# Questions and answers on a nanobody against a DUF4625 domain

What are the two partners? The target is a DUF4625 domain-containing protein from Flavobacteriaceae, and the binder is a nanobody of 124 residues. Residues are counted sequentially along each chain as shown, not by an antibody numbering scheme.

Target sequence: MKKIASLSFALIGLLIISSCSDDDNMVADTTKPTIQIITPTDDQEIEPGSVLNFKADLKDNIGLASYKIEVHSAEDGHQHKAKQSEAEEFHYDFSAEVPSKSPEFTVEKPINVPEDVKEGHYHVGITVLDVNGNQNQQFIEVFIGDEHEH

Starting nanobody: QVQLQESGGGLVQAGGSLRLSCAASGRTFSLYDMGWFRQAPGKEREFVAAVLRIGGLTYYADSVKGRFTISRDNAKNTVFLQMNSLKPEDTAVYYCAGGEPFDNLVLRETYDYWGKGTQVTVSS

The two are predicted to dock like this:
Amino acid sequence: MKKIASLSFALIGLLIISSCSDDDNMVADTTKPTIQIITPTDDQEIEPGSVLNFKADLKDNIGLASYKIEVHSAEDGHQHKAKQSEAEEFHYDFSAEVPSKSPEFTVEKPINVPEDVKEGHYHVGITVLDVNGNQNQQFIEVFIGDEHEH
Amino acid sequence: QVQLQESGGGLVQAGGSLRLSCAASGRTFSLYDMGWFRQAPGKEREFVAAVLRIGGLTYYADSVKGRFTISRDNAKNTVFLQMNSLKPEDTAVYYCAGGEPFDNLVLRETYDYWGKGTQVTVSS
């Protein structure tokens, strides 16, 4: 019984494990990648015309696939500091694949802040995908403007 | 409160190409990550591809990577699946799906809105 049953048992064992519905929702690892934004820091003040040095540490238990850096206004679109038709909000994005799908990757990206940027609060952050289709996102808030009294 | 409608399915010979479209109506399309799933007869519905709501991040199942391309046009509230180098194994009903940000893109449970599906049949 046991030669054929041993082959069938091994195959049945694998099939039984496969038949426990792991294939229907949780076969893939669902652990999200982790993000640590190093710079800028939350509530950092950034001068118009300067360079915003974005730096973040990314980690995953299996491997990282891609990421996207974003900067956009944190205002609700209400005319705050500028005239409605003259407001030019700063927007930035950048996407890339993680080399070799490494499970650890440090993102470093200098971002030029225009001299004529619309001053105000901005969200700075990053969205990350891992190789298993999990995503994570982290944003912080910074102020772009000359708040420093001269 | 989003309705999704697929189109572009059909019968094609192996090695051929098809372009699927998914039109969204209702709420603003730009609020959702969008994806394609497929279901062959007697099989579970499986992930094909996804595109995030903002920017160009995409994700593909290994079985279609390099052959299929997902894209979205937020101005037209439309997501596309360009399918090249089609194989008989690609035969399935293809479903468009939309979901909330920050969820796993592969899991069916992360998608709240589904189209009715469009049949793709690849003959050998």

## The site and the starting interface

Where does the nanobody sit? In the model it covers a sheet edge and nearby loops of the target. One part of this surface is fairly greasy, centred on the target's L129, with S66, Y67, K68 and T127 around it. Another is polar, running from N132 through Q137. Lysines K32, K68 and K101 add positive charge.

What does the starting nanobody do there? From CDR2, the binder's L57 lies against S66, Y67, K68, T127 and L129, and its Y59 covers V131, N132 and G133 while hydrogen-bonding to the backbone of V131 and G133. The backbone of I54 hydrogen-bonds to K68. From CDR1, D33 hydrogen-bonds to Q135. In CDR3, F102 rests on Q137, N104 hydrogen-bonds to N134, L105 touches L129, and the backbones of F102, D103 and L105 add hydrogen bonds to K32, Q135 and G133. One awkward spot is the binder's framework K65, which sits near the target's K101, like charge facing like.

How far can the answers be trusted? Every structure and every outcome below is computed; nobody has measured binding. Each round tests one or two substitutions on the working design, which changes only when a round is predicted to improve it.

## Round 1: L57A

If L57A were made in CDR2, would binding to the target suffer?

Result: Yes, binding is predicted to suffer, and by a wide margin, so the working design keeps L57. The leucine lies against S66, Y67, K68, T127 and L129 of the target. With alanine, the model finds no placement it can trust, so no new contacts can be read. A likely reason is that alanine's short side chain is too small to cover this greasy patch.

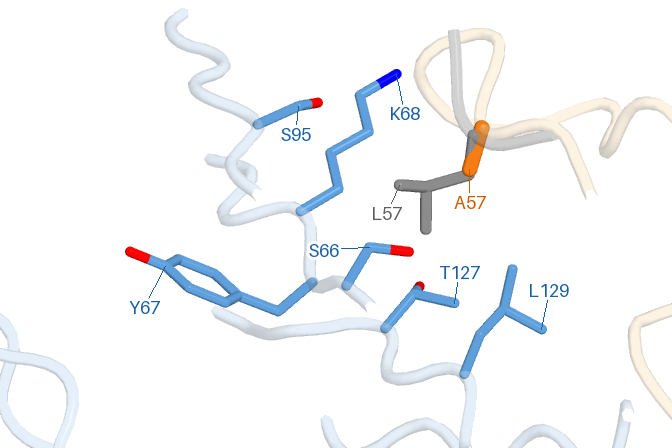
L57A in close-up, the variant laid onto the earlier design's pose, with the old side chain gray, the new one orange and the target's S66, Y67, K68, S95, T127 and L129 blue. Here and below, any dashes link polar atoms that lie close in one sampled model; only those that persist from model to model count as bonds in the text.

## Round 2: T58I

I'm worried T58I, one position along in CDR2, might wreck binding. Should I be?

Result: Yes, binding is predicted to worsen, plainly though not drastically, and T58 stays. The threonine has only a marginal contact with the target's L129. The isoleucine version gives no dependable pose, so its contacts are unknown. So slight a starting contact does not explain the loss.

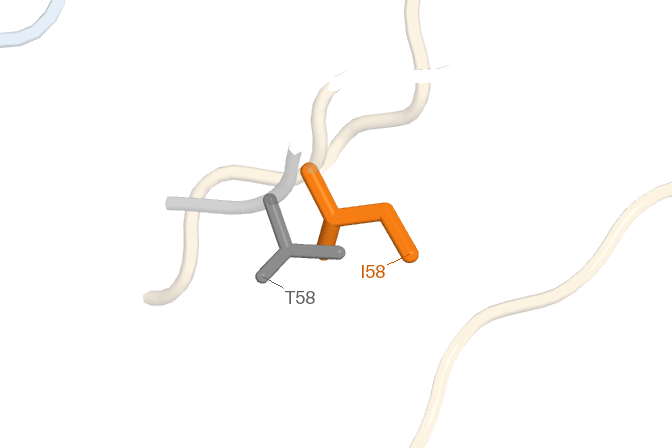
T58I in close-up, with no target residue close enough to be drawn.

## Round 3: N104L

Does N104L, in CDR3, improve binding to the target?

Result: No, it is predicted to make binding much worse, and N104 stays. The asparagine hydrogen-bonds to the target's N134 and lies against it. Leucine leaves the model without a reliable pose. Its side chain is similar in size but cannot hydrogen-bond, which probably suits a polar neighbour like N134 poorly.

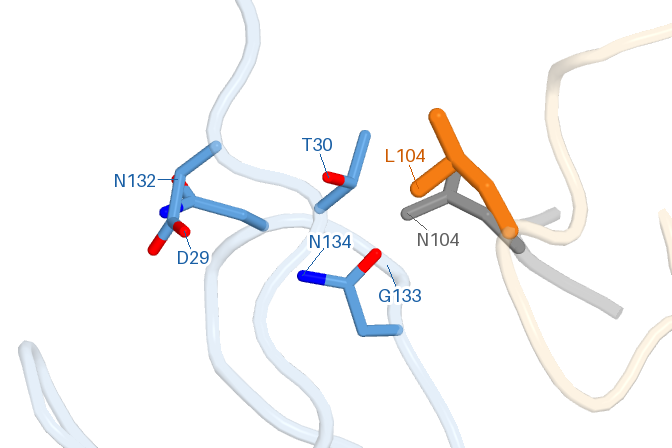
N104L in close-up, with the target's D29, T30, N132, G133 and N134.

## Round 4: L57N and L107Y

Would making L57N in CDR2 together with L107Y in CDR3 give a better binder than the working design?

Result: No, a much worse binder is predicted, and neither substitution is kept. L57 covers the greasy patch around S66, Y67, K68, T127 and L129, while L107 only grazes the target's T30. Neither new residue can be placed with confidence. Asparagine's polar side chain may be a poor match for that patch, but the two changes came together, so the loss cannot be divided between them.

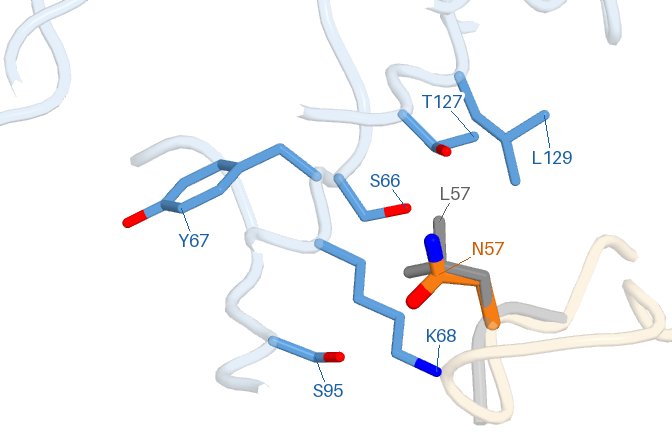
L57N in close-up, the variant laid onto the earlier design's pose, with the target's S66, Y67, K68, S95, T127 and L129.

## Round 5: I54S and Y59L

Choose one label for I54S plus Y59L, both in CDR2: beneficial, detrimental, or neutral.

Result: Beneficial, by prediction, and both substitutions join the working design. This comes despite visible losses. I54's backbone hydrogen bond to K68 is gone, with S54 making no lasting contact. Y59's hydrogen bonds to the backbone of V131 and G133 disappear too, and L59 makes only light contact from A65 to G133. The backbone of F102 also lets go of K32, while L105 gains contact with G133. These contacts do not explain the gain, and the pair does not show which substitution matters.

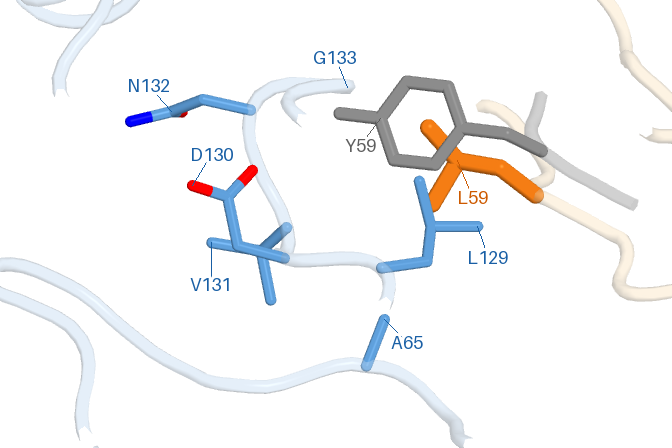
Y59L in close-up, with the target's A65, L129, D130, V131, N132 and G133.

## Round 6: F102G and N104S

If F102G and N104S were made together in CDR3, would you call the result a stronger or weaker binder?

Result: Weaker, by prediction, so F102 and N104 remain. In the working design F102 rests on the target's Q137. N104 hydrogen-bonds to N134 and to the backbone of N132, and touches G133. Glycine at 102 leaves only faint contact with K32 and Q135. Serine keeps the bond to N132's backbone but loses the one to N134. S54 picks up a hydrogen bond to K68 and V106 meets N132, yet the overall prediction still falls. Lost side-chain bulk and a lost hydrogen bond may both contribute; the pair cannot separate them.

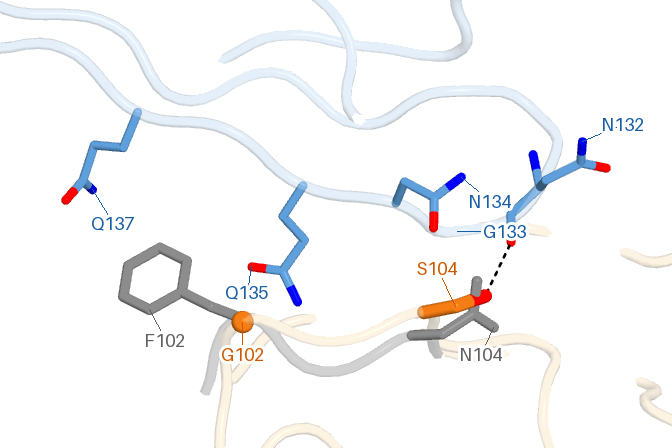
F102G and N104S in close-up, with the target's N132, G133, N134, Q135 and Q137.

## Round 7: N104K

If N104K were made, would binding to the target suffer?

Result: Yes, a large loss is predicted, and the asparagine stays. N104 holds N134 and the backbone of N132 by hydrogen bonds and lies against G133. For the lysine version, no pose emerges that can be relied on. Lysine is polar, but it is longer and charged, and probably cannot stand in for the compact, neutral amide.

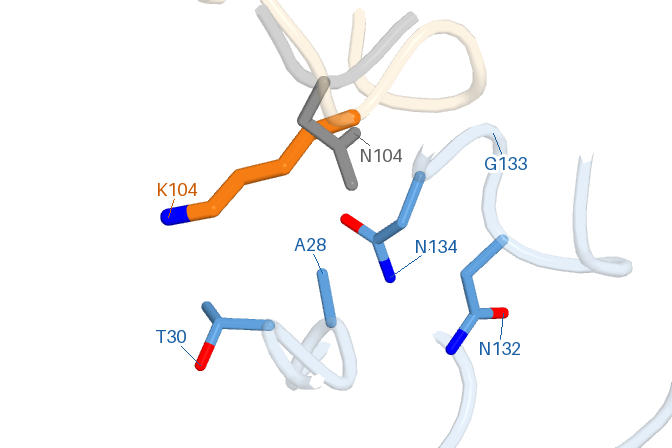
N104K in close-up, with the target's A28, T30, N132, G133 and N134.

## Round 8: P101K

I'm worried P101K, in CDR3, might wreck binding. Should I be?

Result: No, it is predicted to enhance it, and K101 of the binder joins the working design. Neither the proline nor the lysine makes a lasting contact with the target. Around it the changes are mixed: the binder's F102 now reaches the target's N136, while L105 loses its contacts with L129 and G133. The contacts do not settle why the prediction improves.

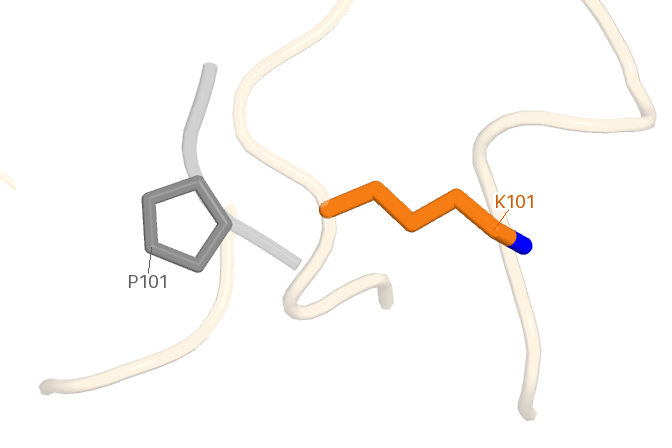
P101K in close-up, the old binder laid onto the new pose, with no target residue close enough to be drawn.

## Round 9: N104G

Does N104G improve binding to the target?

Result: No, it is predicted to make binding worse, so N104 is retained. The asparagine's side-chain hydrogen bonds to N134 and the backbone of N132 cannot be made by glycine, which instead uses its backbone to bond with G133 and N134. Elsewhere the binder's D62 and K65 form salt bridges with the target's K101 and E97, and L59 meets V131. Against that, S54's backbone loses K68, and F102 loses N136 and Q137. The missing side chain at 104 is a plausible reason that these gains do not pay off.

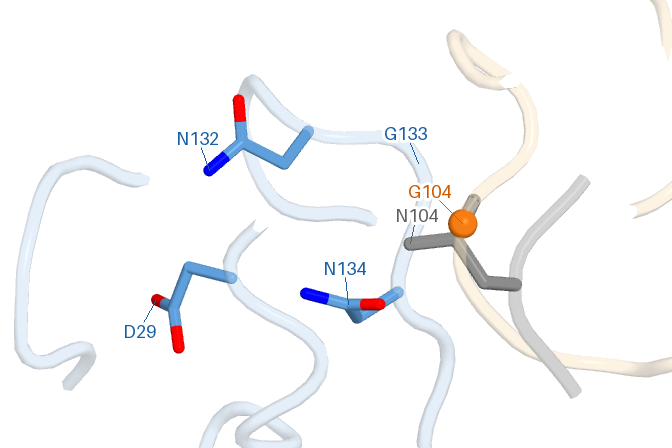
N104G in close-up, with the target's D29, N132, G133 and N134.

## Round 10: F102H and D103T

Would F102H together with D103T, neighbours in CDR3, give a better binder than the working design?

Result: No, a worse binder is predicted, and both original residues stay. F102 lies across the target's Q135, N136 and Q137. H102 gives up that coverage, though its backbone hydrogen-bonds to K32. At 103, the backbone bond to Q135 survives the change from aspartate to threonine. The smaller, more polar ring at 102 may cover the surface less well, but this pair alone does not isolate it.

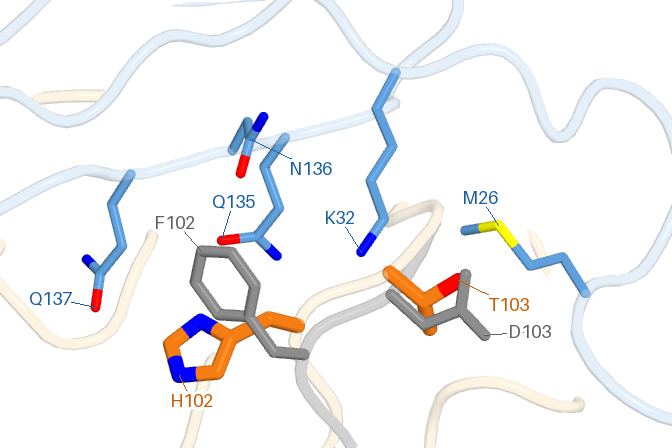
F102H and D103T in close-up, with the target's M26, K32, Q135, N136 and Q137.

## Round 11: L57V

Choose one label for L57V in CDR2: beneficial, detrimental, or neutral.

Result: Detrimental, by prediction, and strongly so; L57 stays. Yet the valine still lies against S66, Y67 and K68, exchanging T127 for L129. S54 gains contact with K68, L59 with V131 and L105 with L129, while the binder's L52 loses both L129 and Q135. Valine is shorter than leucine and may fill the patch less fully, but the listed contacts do not account for so large a drop.

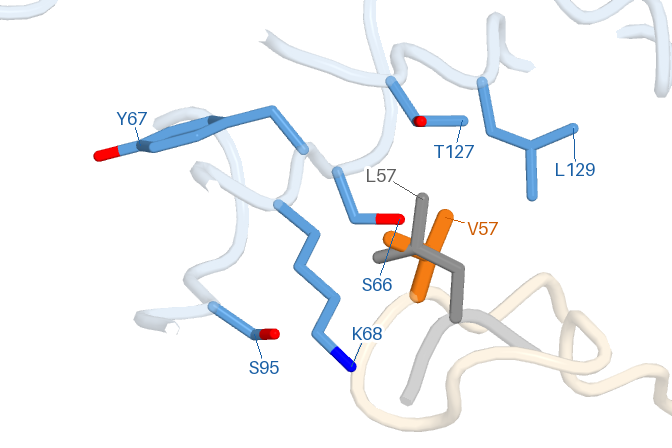
L57V in close-up, with the target's S66, Y67, K68, S95, T127 and L129.

## Round 12: L59F and L105R

If L59F in CDR2 and L105R in CDR3 were made together, would you call the result a stronger or weaker binder?

Result: Weaker, by prediction, and neither is adopted. F59 in fact touches more than L59 did, adding V131 and G133 to L129. L105, however, has a backbone-to-backbone hydrogen bond with G133, and R105 loses it, keeping only faint contact with G133 and Q135. The whole binder also shifts, and L52 comes away from L129. A charged arginine near greasy L129 may be a poor fit, but the pair leaves the blame undivided.

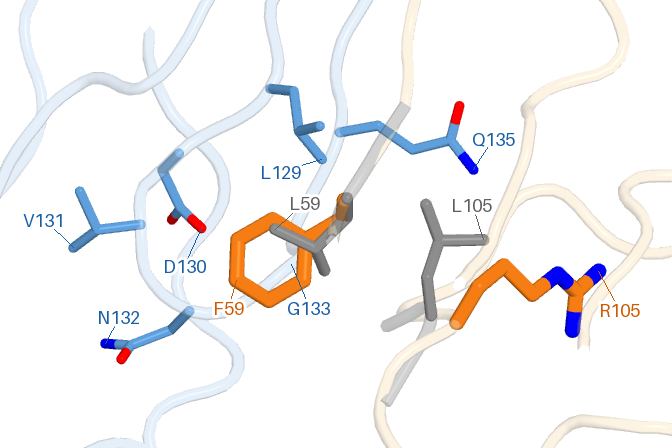
L59F and L105R in close-up, the old binder laid onto the new pose, with the target's L129, D130, V131, N132, G133 and Q135.

## Round 13: D33E and L57F

If D33E in CDR1 and L57F in CDR2 were made, would binding to the target suffer?

Result: Yes, and heavily, according to the prediction, so D33 and L57 stay. D33 hydrogen-bonds to the target's Q135, and L57 covers S66, Y67, K68 and T127. The model cannot place either replacement with confidence. Phenylalanine is greasy but bulkier than leucine, and glutamate is longer than aspartate, so size may be at fault in either place. Nothing here separates the two.

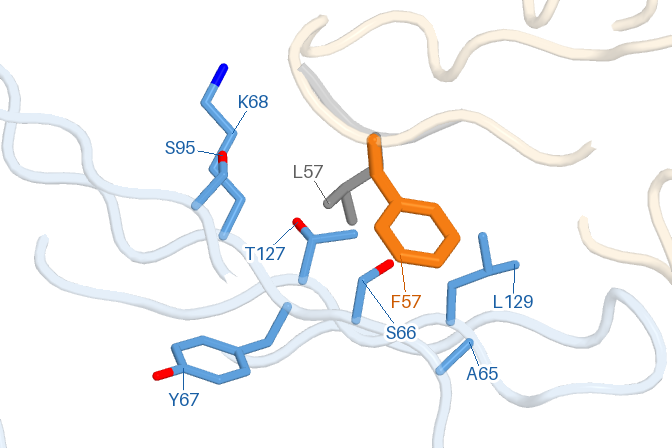
L57F in close-up, the variant laid onto the earlier design's pose, with the target's A65, S66, Y67, K68, S95, T127 and L129.

## Round 14: N104F

I'm worried N104F might wreck binding. Should I be?

Result: Yes, binding is predicted to worsen greatly, and N104 holds its place. Its hydrogen bonds to N134 and the backbone of N132, and its contact with G133, have no readable counterpart, because the phenylalanine version lacks a trustworthy pose. A large aromatic side chain without hydrogen-bonding groups is probably a poor replacement for a small amide here.

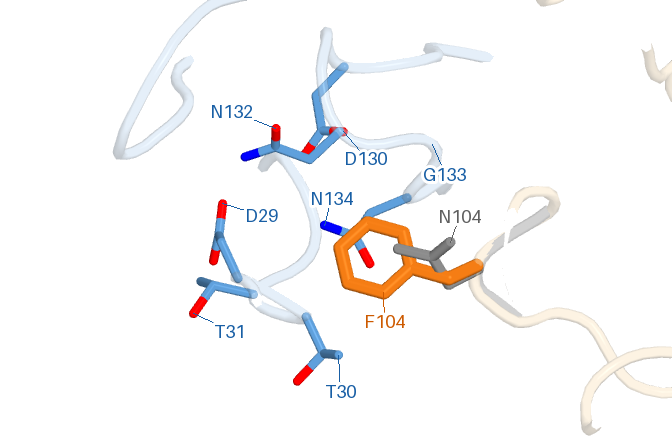
N104F in close-up, the variant laid onto the earlier design's pose, with the target's D29, T30, T31, D130, N132, G133 and N134.

## Round 15: L52V

Does L52V, in CDR2, improve binding to the target?

Result: Yes, by prediction, and V52 joins the working design. L52 touches the target's L129 and Q135; V52 keeps L129 and lets Q135 go. Meanwhile the binder's L105 gains contact with L129. The smaller, still greasy valine may leave room for L105 to share that residue.

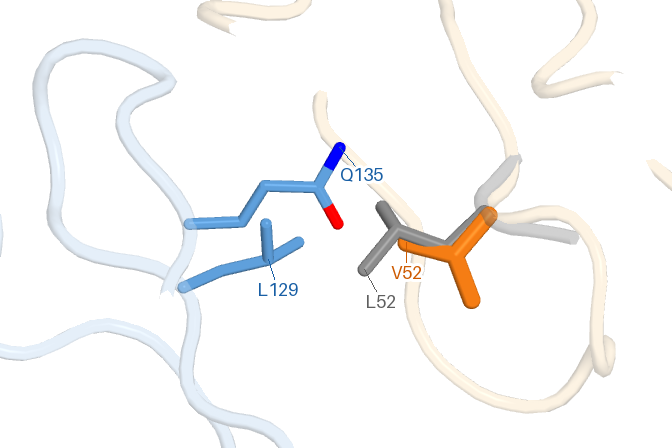
L52V in close-up, the old binder laid onto the new pose, with the target's L129 and Q135.

## Round 16: F102H

Would F102H on its own give a better binder than the working design?

Result: No, a worse binder is predicted, and F102 stays. The phenylalanine lies across Q135, N136 and Q137. The histidine keeps Q135 and Q137, loses N136, and gains a backbone hydrogen bond to K32, while the whole pose shifts. Histidine's smaller, more polar ring probably covers this stretch less well, and the added bond does not make up for it.

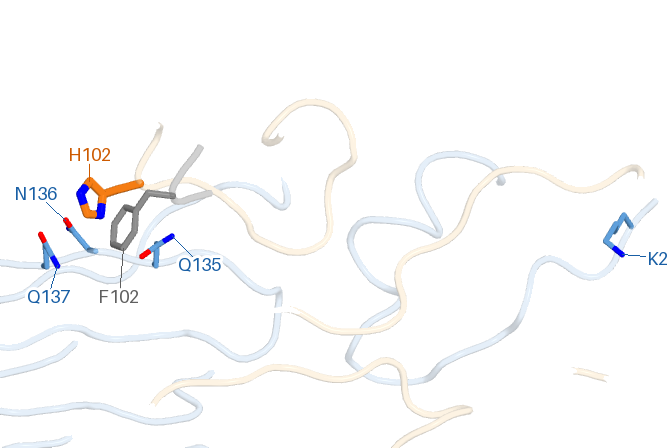
F102H in close-up, with the target's K2, Q135, N136 and Q137.

## The final design

Which design comes out on top? It is the working design carrying I54S, Y59L, P101K and L52V, predicted to bind far better than the starting nanobody.

Final nanobody: QVQLQESGGGLVQAGGSLRLSCAASGRTFSLYDMGWFRQAPGKEREFVAAVVRSGGLTLYADSVKGRFTISRDNAKNTVFLQMNSLKPEDTAVYYCAGGEKFDNLVLRETYDYWGKGTQVTVSS

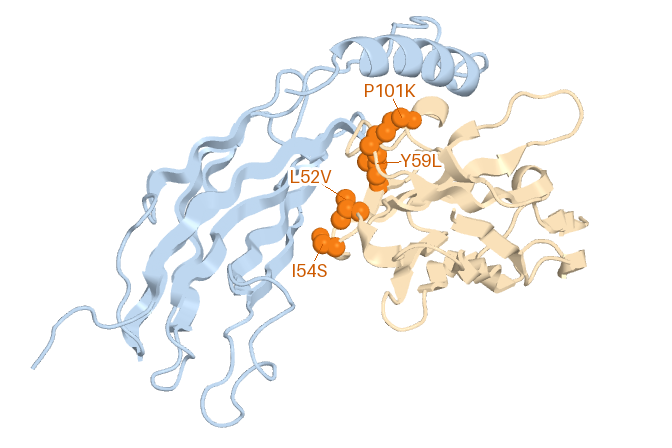
The whole final complex, target pale blue and binder pale orange, with the side chains that differ from the start shown as orange spheres.

## What this target wants from a binder

Which positions carry the interface? The predictions favor leucine at 57 above all, set against S66, Y67, K68, T127 and L129. Alanine and valine each bring a large predicted loss, and asparagine and phenylalanine do so in company with another change. Greasiness alone is therefore not enough; leucine's size and shape seem to matter too.

What suits the polar stretch? Asparagine at 104, hydrogen-bonding to N134 and the backbone of N132. Leucine, lysine and phenylalanine are all predicted to be far worse there. Glycine is worse by a smaller step, as is serine when paired with F102G. Beside it, a broad aromatic at 102 is favored over Q135, N136 and Q137: histidine alone is predicted to be weaker.

What about the rest? Valine at 52 is favored over leucine beside L129, and lysine at 101 over proline, though its contacts do not say why. Serine at 54 and leucine at 59 are favored as a pair, with their separate shares unknown. Keeping T58 is also favored. D33 and L105 make contacts worth preserving, but they were changed only alongside other residues, so their own weight remains uncertain.

What is best avoided? The predictions speak against shrinking or reshaping the side chain at 57, and against greasy, bulky or charged replacements at 104. They also warn against judging by contact lists alone, since some substitutions add contacts and still come out weaker.